The target is a DUF3874 domain-containing protein from Paraprevotella, and the sequence used here may be just one domain of it. The binder is a nanobody (VHH), with residues numbered sequentially along each chain rather than by an antibody scheme.

Target sequence: CPAEEAFARHFRAARPDEEALSVSLPELIALLRKRQPGTLTSIGMQEFSRALVAAGVERRHTEKGNRYQIVPLKTSNSYNQHFCKKS

Starting nanobody: EVQLVESGGGLVQAGGFLRLSCELRGSISNILSMAWFRQAPGKEREFVAGMVLETSYAEFVKGRFTISRDNAKSTVYLQMSSLKPEDTAIYFCARKKELDVGPFRPEDLYWGRGTQVTVSS

Folding the sequences together gives this model.
């Protein structure tokens, strides 16, 4: 829940035809910590990965590891307020 | 496939202003990872400004240039002010081949054809 909440405050899953940033988990954690200092201090990588995929984030398997397809909220703000509240 | 079309270059006096535009054509719905580079005669192509999640600027810019975007027009801008003769160069718009948050490495970019900026003293 804390990891999902931190993610949803700043990013969302990409839509099917939408170009997205492709990030690793360490990169995403760094982005979240920069935007919300002190967050994600105690979450496991596998737990976070499962939470992202469950929230609809596409995970791509690459030769350099798993990469997650995300969009910053500034690009599509109208969606994400409801995503966190109801489900 | 993404196509990058720069415009807005020209001749301007020192201290002047220019706004460069880079239109993204193709199957692009968002502008997430874009940069401007420049290349003066006899010099290497160098980073000027970039935008992934936040804007970043080369040190020589010193607040004189601003990168921005208009997603509705699929366009990225470089607003240049306080122009100096040393800013004379061909300016290139660039987009990452992989839309990631890493640095803008030339080998990892799609390039536009460039637009000439000439600043007279």
């Amino acid at each position: 829940c804390p990891a999902e909440e931190a993610f949803a405050r700043h990013f969302r899953a990409a839509r099917p035809d939408e170009e997205a940033l492709s990030v690793s988990l360490p990169e995403l954690i760094a982005l979240l910590r920069k935007r919300q200092p002190g967050t994600l201090t105690s979450i496991g990588m596998q737990e976070f990965s499962r939470a992202l995929v469950a929230a609809g984030v596409e995970r791509r398997h690459t030769e350099k590891g798993n990469r997650y397809q995300i969009v910053p909220l500034k690009t599509s703000n109208s969606y994400n307020q409801h995503f966190c509240k109801k489900s | 496939e993404v196509q990058l079309v720069e415009s807005g270059g020209g001749l301007v006096q020192a201290g002047g202003f220019l706004r460069l535009s880079c239109e993204l054509r193709g199957s692009i719905s968002n502008i997430l990872s874009m940069a401007w580079f420049r290349q003066a005669p006899g010099k290497e192509r160098e980073f000027v400004a970039g935008m992934v999640l936040e804007t970043s600027y080369a040190e020589f810019v010193k607040g004189r240039f601003t990168i921005s975007r208009d997603n509705a027009k699929s366009t990225v801008y470089l607003q240049m002010s306080s122009l100096k003769p040393e800013d004379t160069a061909i300016y290139f718009c660039a987009r990452k081949k992989e839309l990631d948050v890493g640095p803008f490495r030339p080998e990892d970019l799609y390039w536009g054809r460039g637009t000439q900026v000439t600043v007279s003293s």

The site runs from an acidic target loop (D17, E18, E19, A20) into a strand (L21, S22, V23). Beside them lie a helix bearing E27, L31, K34 and R35, and strand residues R12, R67, V71 and P72.

At the start, the binder's CDR1 hydrogen-bonds to target E18 through N30 and rests L32 against A20, L21 and P72. In CDR2, L53 meets a hydrophobic patch and E54 pairs with target K34. CDR3 supplies R95, L99 and V101. All structures and outcomes here come from computer prediction, with no laboratory measurement behind them.

## Trial 1: positions 33 and 99

What does S33→A/L99→G do to the starting design? Predicted binding is weaker. Binder S33, in CDR1, only grazes target L21, whereas L99, in CDR3, lies against E19 and A20 and forms a backbone hydrogen bond with S22. The variant has no reliable pose. Glycine removes the leucine side chain and loosens the backbone, a plausible cause, though the swaps are not separated.

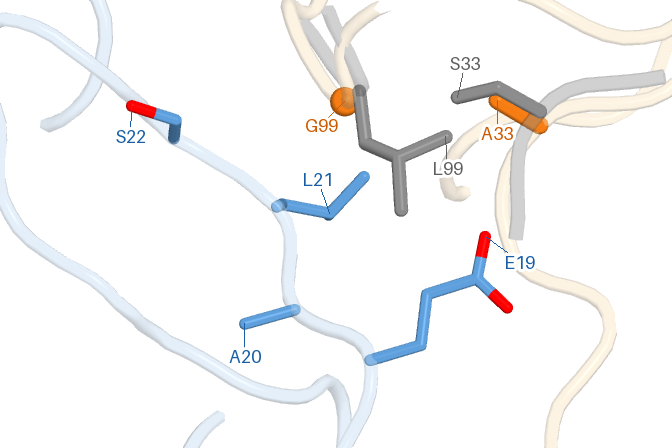
S33→A/L99→G near target E19, A20, L21 and S22, with old side chains gray, new ones orange and target residues blue. Throughout, dashed lines are the polar contacts of just the one model drawn; the text goes by what most predictions agree on, which may be fewer bonds.

## Trial 2: position 100

How does D100→K, a charge reversal in CDR3, fare? It is computed to be unfavorable. The aspartate only brushes target L21, S22 and R67, yet with lysine the nanobody cannot be placed with confidence. A positive charge near R67 may be unwelcome, or the aspartate may help shape its own loop.

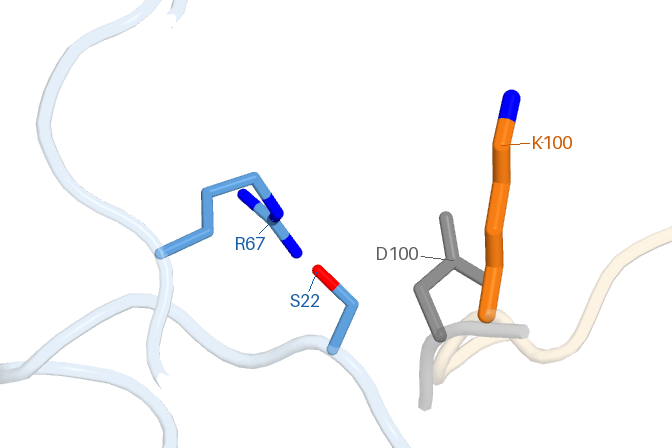
D100→K beside target S22 and R67.

## Trial 3: position 99

What happens with L99→F on its own? Computed binding goes down. Leucine's fit against target E19 and A20, and its backbone bond to S22, give way to an uncertain pose. Phenylalanine is also hydrophobic, so its broad, rigid shape is the likelier problem.

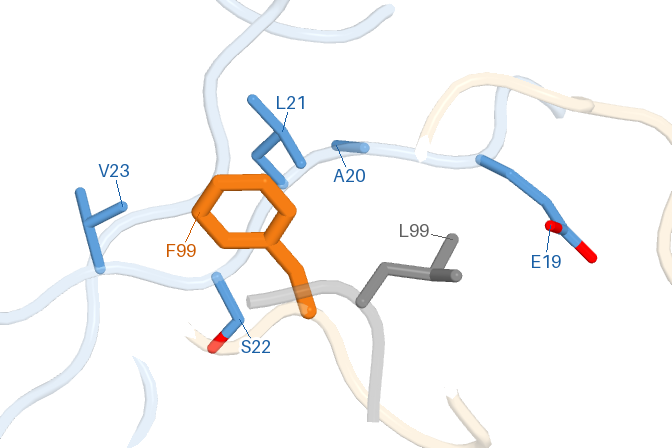
L99→F laid onto the earlier pose, with target E19, A20, L21, S22 and V23.

## Trial 4: positions 100 and 105

What comes of D100→L/R105→K, both in CDR3? The pair is predicted to impair binding, and no dependable pose emerges. Binder R105 has no lasting contact with the target to lose, while leucine removes the negative charge near target R67. Either swap could also disturb the loop itself.

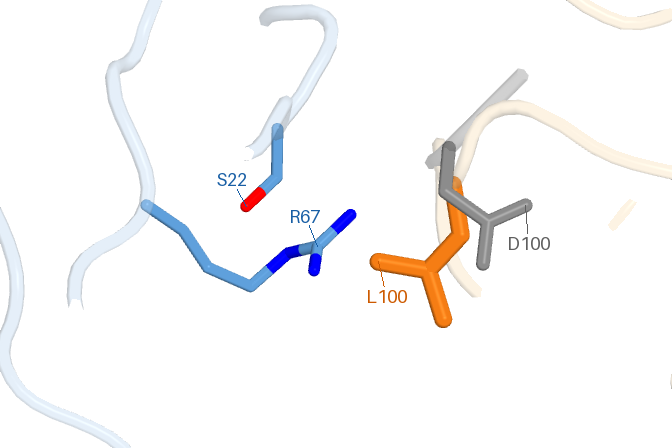
D100→L beside target S22 and R67.

## Trial 5: positions 33, 99 and 101

How does the nanobody take S33→L/L99→E/V101→I? Predicted binding is weaker, and the placement becomes uncertain. In the running best, binder V101 sits against target V23 and E27, and L99 against E19 and A20. Glutamate at 99 would bring like charges together at E19, but the blame cannot be assigned among three swaps.

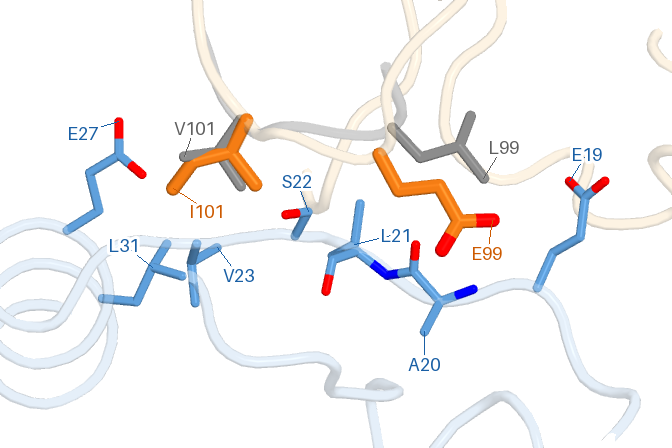
L99→E/V101→I laid onto the earlier pose, with target E19 to V23, E27 and L31.

## Trial 6: positions 33 and 99

What about S33→E/L99→F? This combination is computed to be unfavorable. A glutamate replaces the small serine near target L21, a ring replaces the leucine against E19 and A20, and no trustworthy pose results. L99→F already lowers predicted binding alone, so this says little about glutamate at 33.

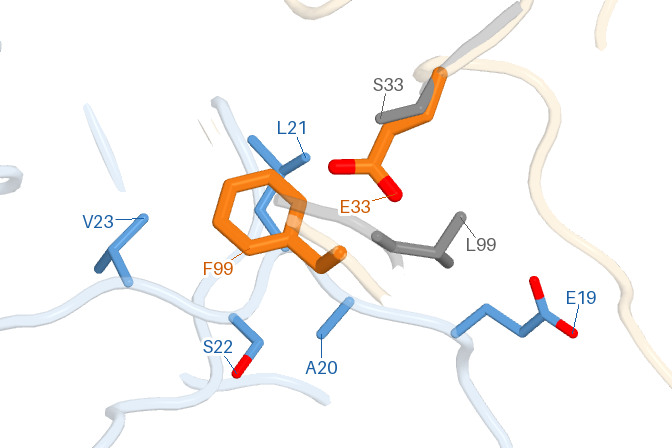
S33→E/L99→F laid onto the earlier pose, with target E19, A20, L21, S22 and V23.

## Trial 7: position 29

What does S29→N in CDR1 do? Computed binding stays about level. Serine skims target D17, E18 and E19, and asparagine skims only D17. Elsewhere, binder L32 gains contact with E19 while N30 loses its hydrogen bond to E18, changes that may offset each other. The starting design remains the running best.

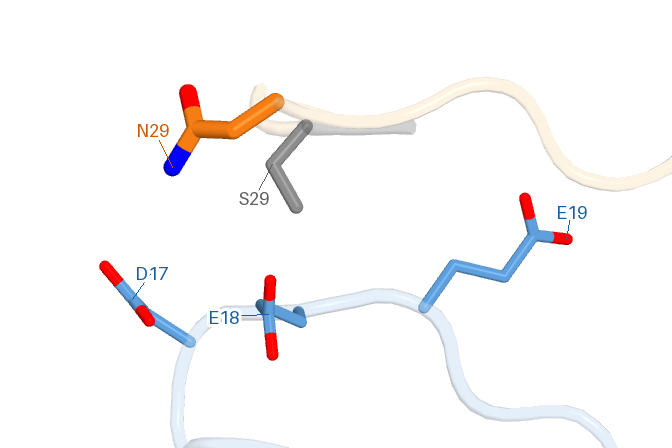
S29→N beside target D17, E18 and E19.

## Trial 8: position 100

How does D100→Q, polar but uncharged, turn out? Computed binding goes down, with no settled pose. Lysine, leucine and glutamine all lack aspartate's short acidic side chain, which suggests that it matters through attraction to target R67 or through loop shape. Its faint contacts alone do not explain the result.

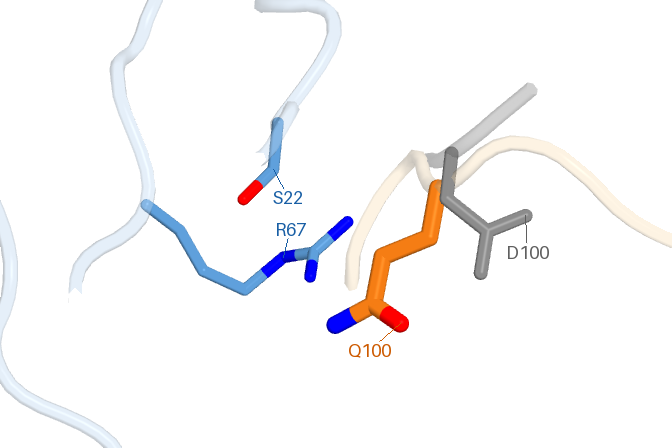
D100→Q beside target S22 and R67.

## Trial 9: position 95

What follows from R95→F in CDR3? The swap is predicted to impair binding. Binder R95 forms a salt bridge with target E19, which a phenyl ring cannot do, and the variant's position on the target is unresolved. This acidic spot appears to need a positive partner.

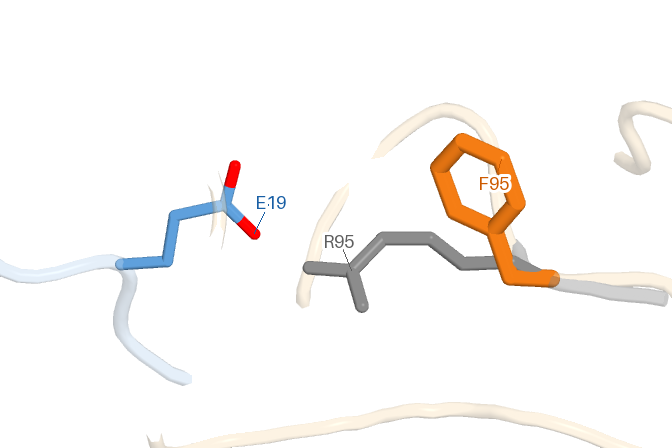
R95→F laid onto the earlier pose, with target E19.

## Trial 10: position 32

What is the effect of L32→M in CDR1? Predicted binding is essentially unchanged. Methionine keeps leucine's contacts with target L21 and P72 but drops A20, and binder N30 loses its hydrogen bond to E18. Either hydrophobic chain seems adequate here, and the running best keeps leucine.

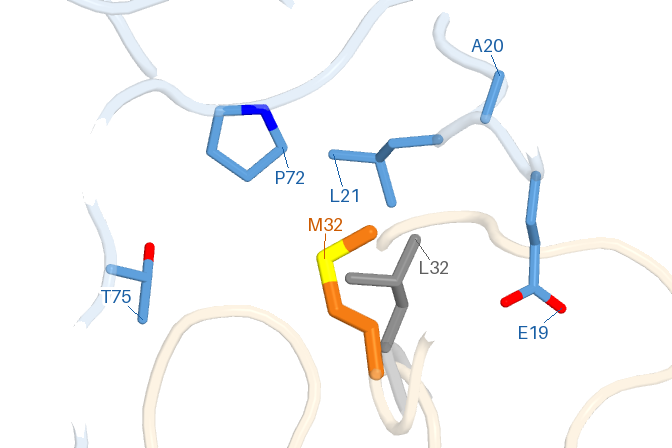
L32→M among target E19, A20, L21, P72 and T75.

## Trial 11: position 101

What does V101→L in CDR3 bring? Predicted binding is stronger. Valine reaches target V23 and E27, and the longer leucine keeps both while adding L21 and L31. Filling this hollow between strand and helix probably outweighs the contact that binder L53 loses with target F11. The swap enters the running best.

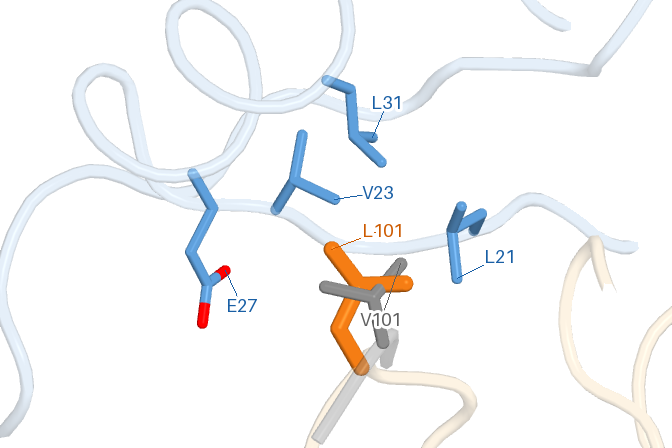
V101→L among target L21, V23, E27 and L31.

## Trial 12: positions 99 and 101

Where does L99→G/L101→D lead? Computed binding goes down sharply, leaving no credible pose. Binder L99 had been lying against target E19 and L21, and L101 against L21, V23, E27 and L31. Both hydrophobic side chains go at once, and aspartate would face the like-charged E27, so either swap could contribute.

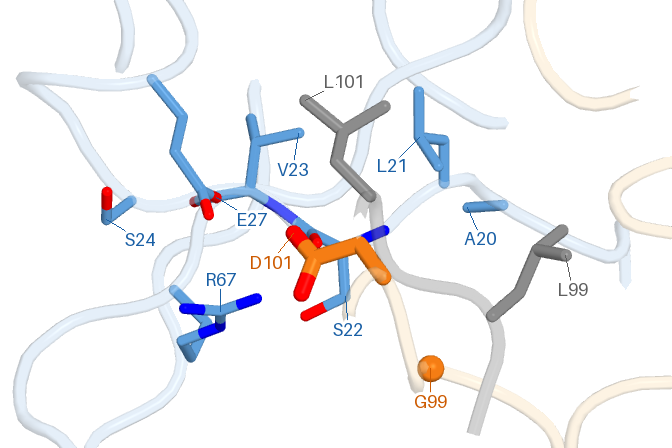
L99→G/L101→D laid onto the earlier pose, with target A20 to S24, E27 and R67.

## Trial 13: position 33

How does S33→G in CDR1 fare? It is computed to be favorable and is carried forward. Neither serine nor glycine holds a contact with the target, and binder L32 even loses touch with A20, so the contacts do not explain the gain. Glycine may let CDR1 adopt a more suitable shape.

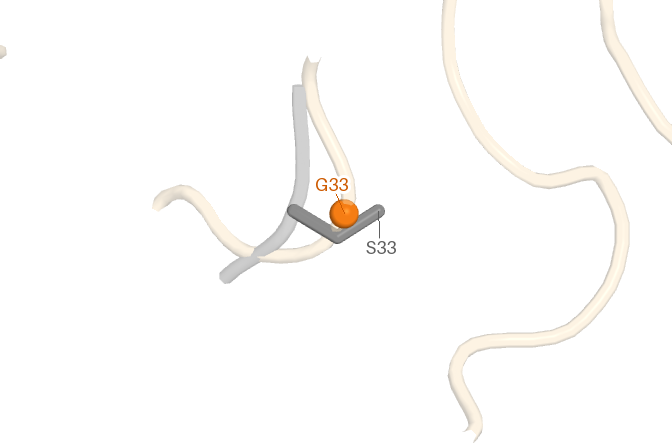
S33→G, with no target residue close enough to be drawn.

## Trial 14: position 101

What happens with L101→F? Predicted binding is much weaker. The ring meets the same target residues as leucine, namely L21, V23, E27 and L31, so the list of contacts offers no explanation. Presumably a flat, bulky side chain fits the hollow poorly despite touching the same walls.

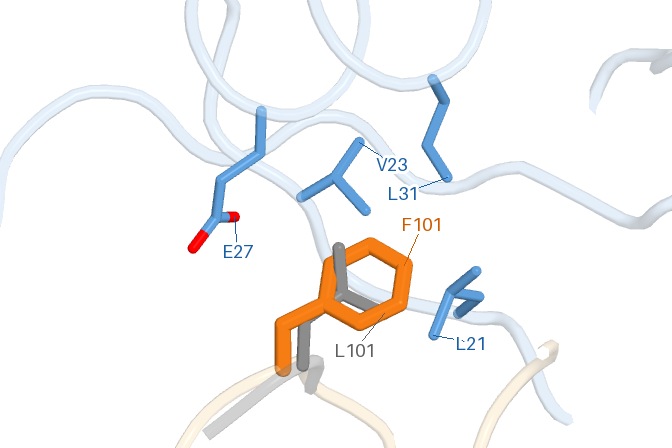
L101→F among target L21, V23, E27 and L31.

## Trial 15: positions 29 and 95

What comes of S29→I/R95→K? Computed binding goes up, and both swaps join the running best. Lysine preserves arginine's salt bridge with target E19, while binder position 29 trades a glancing contact with E18 for one with E19. These small changes do not reveal which swap is responsible.

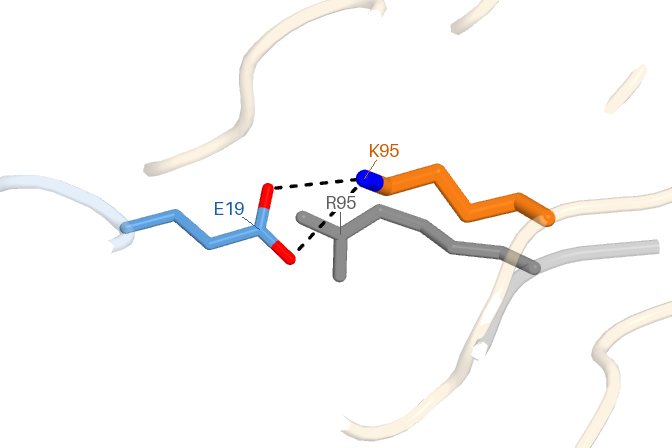
R95→K beside target E19.

## Trial 16: positions 95 and 101

What about K95→R/L101→M? Together they are predicted to impair binding. The salt bridge with target E19 survives, but methionine contacts only L21 and L31, giving up leucine's hold on V23 and E27. Poorer filling of the hollow is a reasonable inference, although the return to arginine may also count.

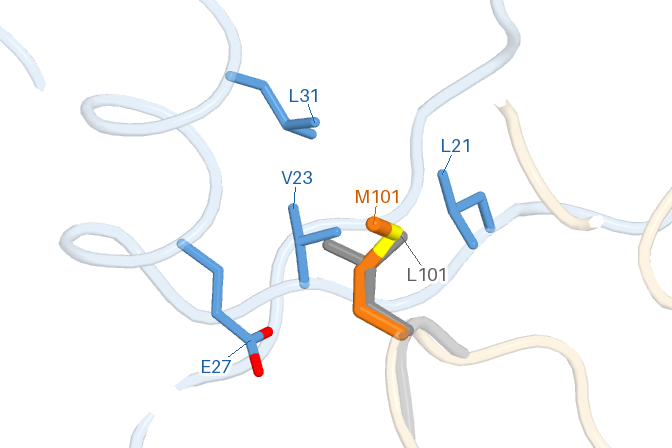
L101→M among target L21, V23, E27 and L31.

## Trial 17: positions 30, 32 and 53

How does N30→K/L32→M/L53→F turn out? It is computed to be strongly unfavorable. Lysine at 30 keeps a backbone hydrogen bond to target E19 but loses asparagine's side-chain bond and close fit there. Methionine at 32 still meets P72. In CDR2, phenylalanine at 53 retains F11, L31 and P72 but loses L21. L32→M was neutral earlier, which casts suspicion on the other two without separating them.

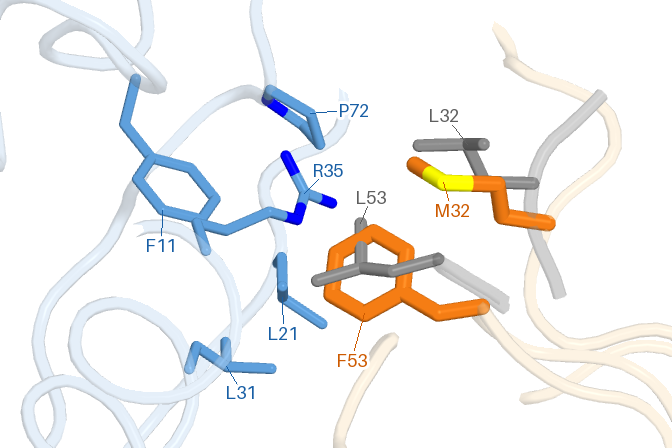
L32→M/L53→F among target F11, L21, L31, R35 and P72.

## Trial 18: position 53

What does L53→W do alone? Computed binding goes down steeply. Leucine nestles among target F11, L21, L31 and P72, while tryptophan keeps F11 and P72 but exchanges both leucines for R35. The large ring probably cannot settle into the patch, a reading consistent with phenylalanine also losing L21.

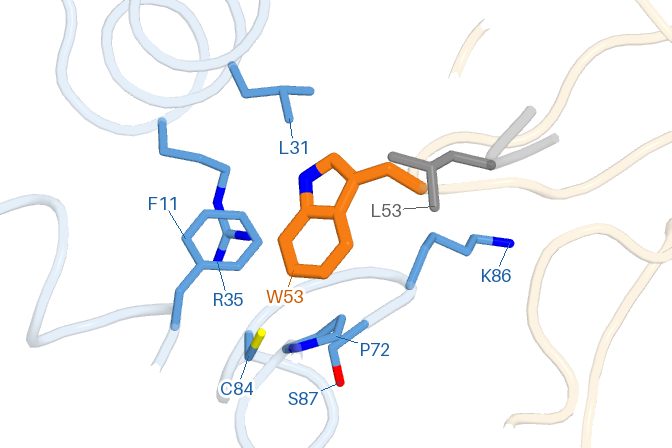
L53→W with target F11, L31, R35 and P72 among the residues drawn.

## Trial 19: positions 28, 30 and 98

What is the outcome of I28→N/N30→Y/E98→K? Predicted binding is stronger, the pose shifts, and all three swaps are kept. In CDR1, isoleucine at 28 merely leans on target E18, whereas asparagine contacts D17 and E18, hydrogen-bonds to the D17 backbone, and pairs its own backbone with that of E19.

Tyrosine at 30 gives up asparagine's side-chain bond to E19 but keeps the backbone bond, adds hydrogen bonds to R12 and E18, and lies against E19 and V71. Position 98, in CDR3, stays clear of the target, though lysine may suit the acidic surroundings. The richer polar network is a plausible cause, but no swap is tested alone.

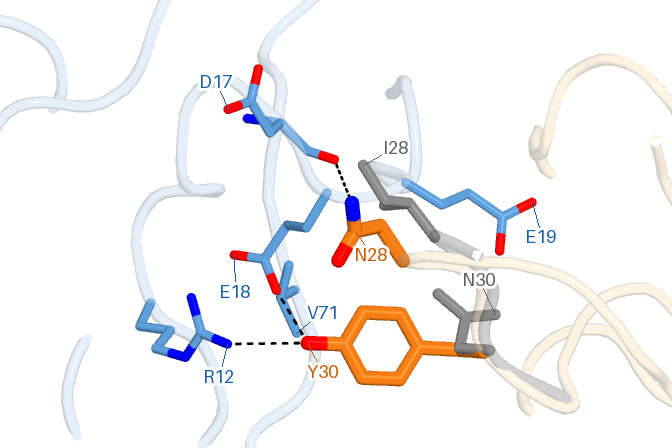
I28→N/N30→Y with target R12, D17, E18, E19 and V71, the old binder laid onto the new pose.

## The overall best

The design from trial 19 is the overall best, carrying I28→N/S29→I/N30→Y/S33→G/R95→K/E98→K/V101→L. Its predicted binding is much stronger than that of the starting nanobody, and its interface is modelled with confidence.

Final nanobody: EVQLVESGGGLVQAGGFLRLSCELRGSNIYILGMAWFRQAPGKEREFVAGMVLETSYAEFVKGRFTISRDNAKSTVYLQMSSLKPEDTAIYFCAKKKKLDLGPFRPEDLYWGRGTQVTVSS

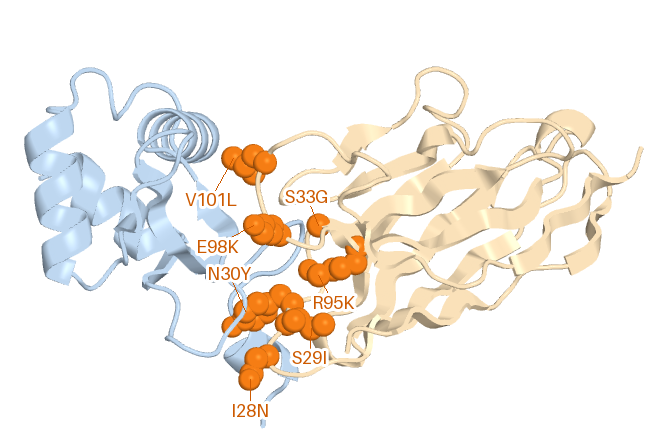
The whole final complex, with the target pale blue, the binder pale orange and side chains that differ from the start as orange spheres.

## What this target wants

The predictions favor leucine at binder positions 53, 99 and 101, all converging on target L21. L53 also meets L31, L101 fills the hollow lined by V23, E27 and L31, and L99 covers E19 and A20 while bonding to the S22 backbone. Aromatic rings are disfavored at all three positions, and valine at 101 appears too short.

Along the acidic loop, the predictions favor hydrogen bonding and complementary charge. The best design has N28 and Y30 gripping target D17 to E19, with Y30 reaching R12 and I29 resting against E19. A positive side chain at 95 pairs with E19, and binder E54 now pairs with target R35.

Positions with little direct contact matter too: glycine is favored over serine at 33, and aspartate over every replacement tried at 100. The changes to avoid, by these predictions, are removing the charge at 95 or 100 and making the central leucines bulkier, acidic or much smaller.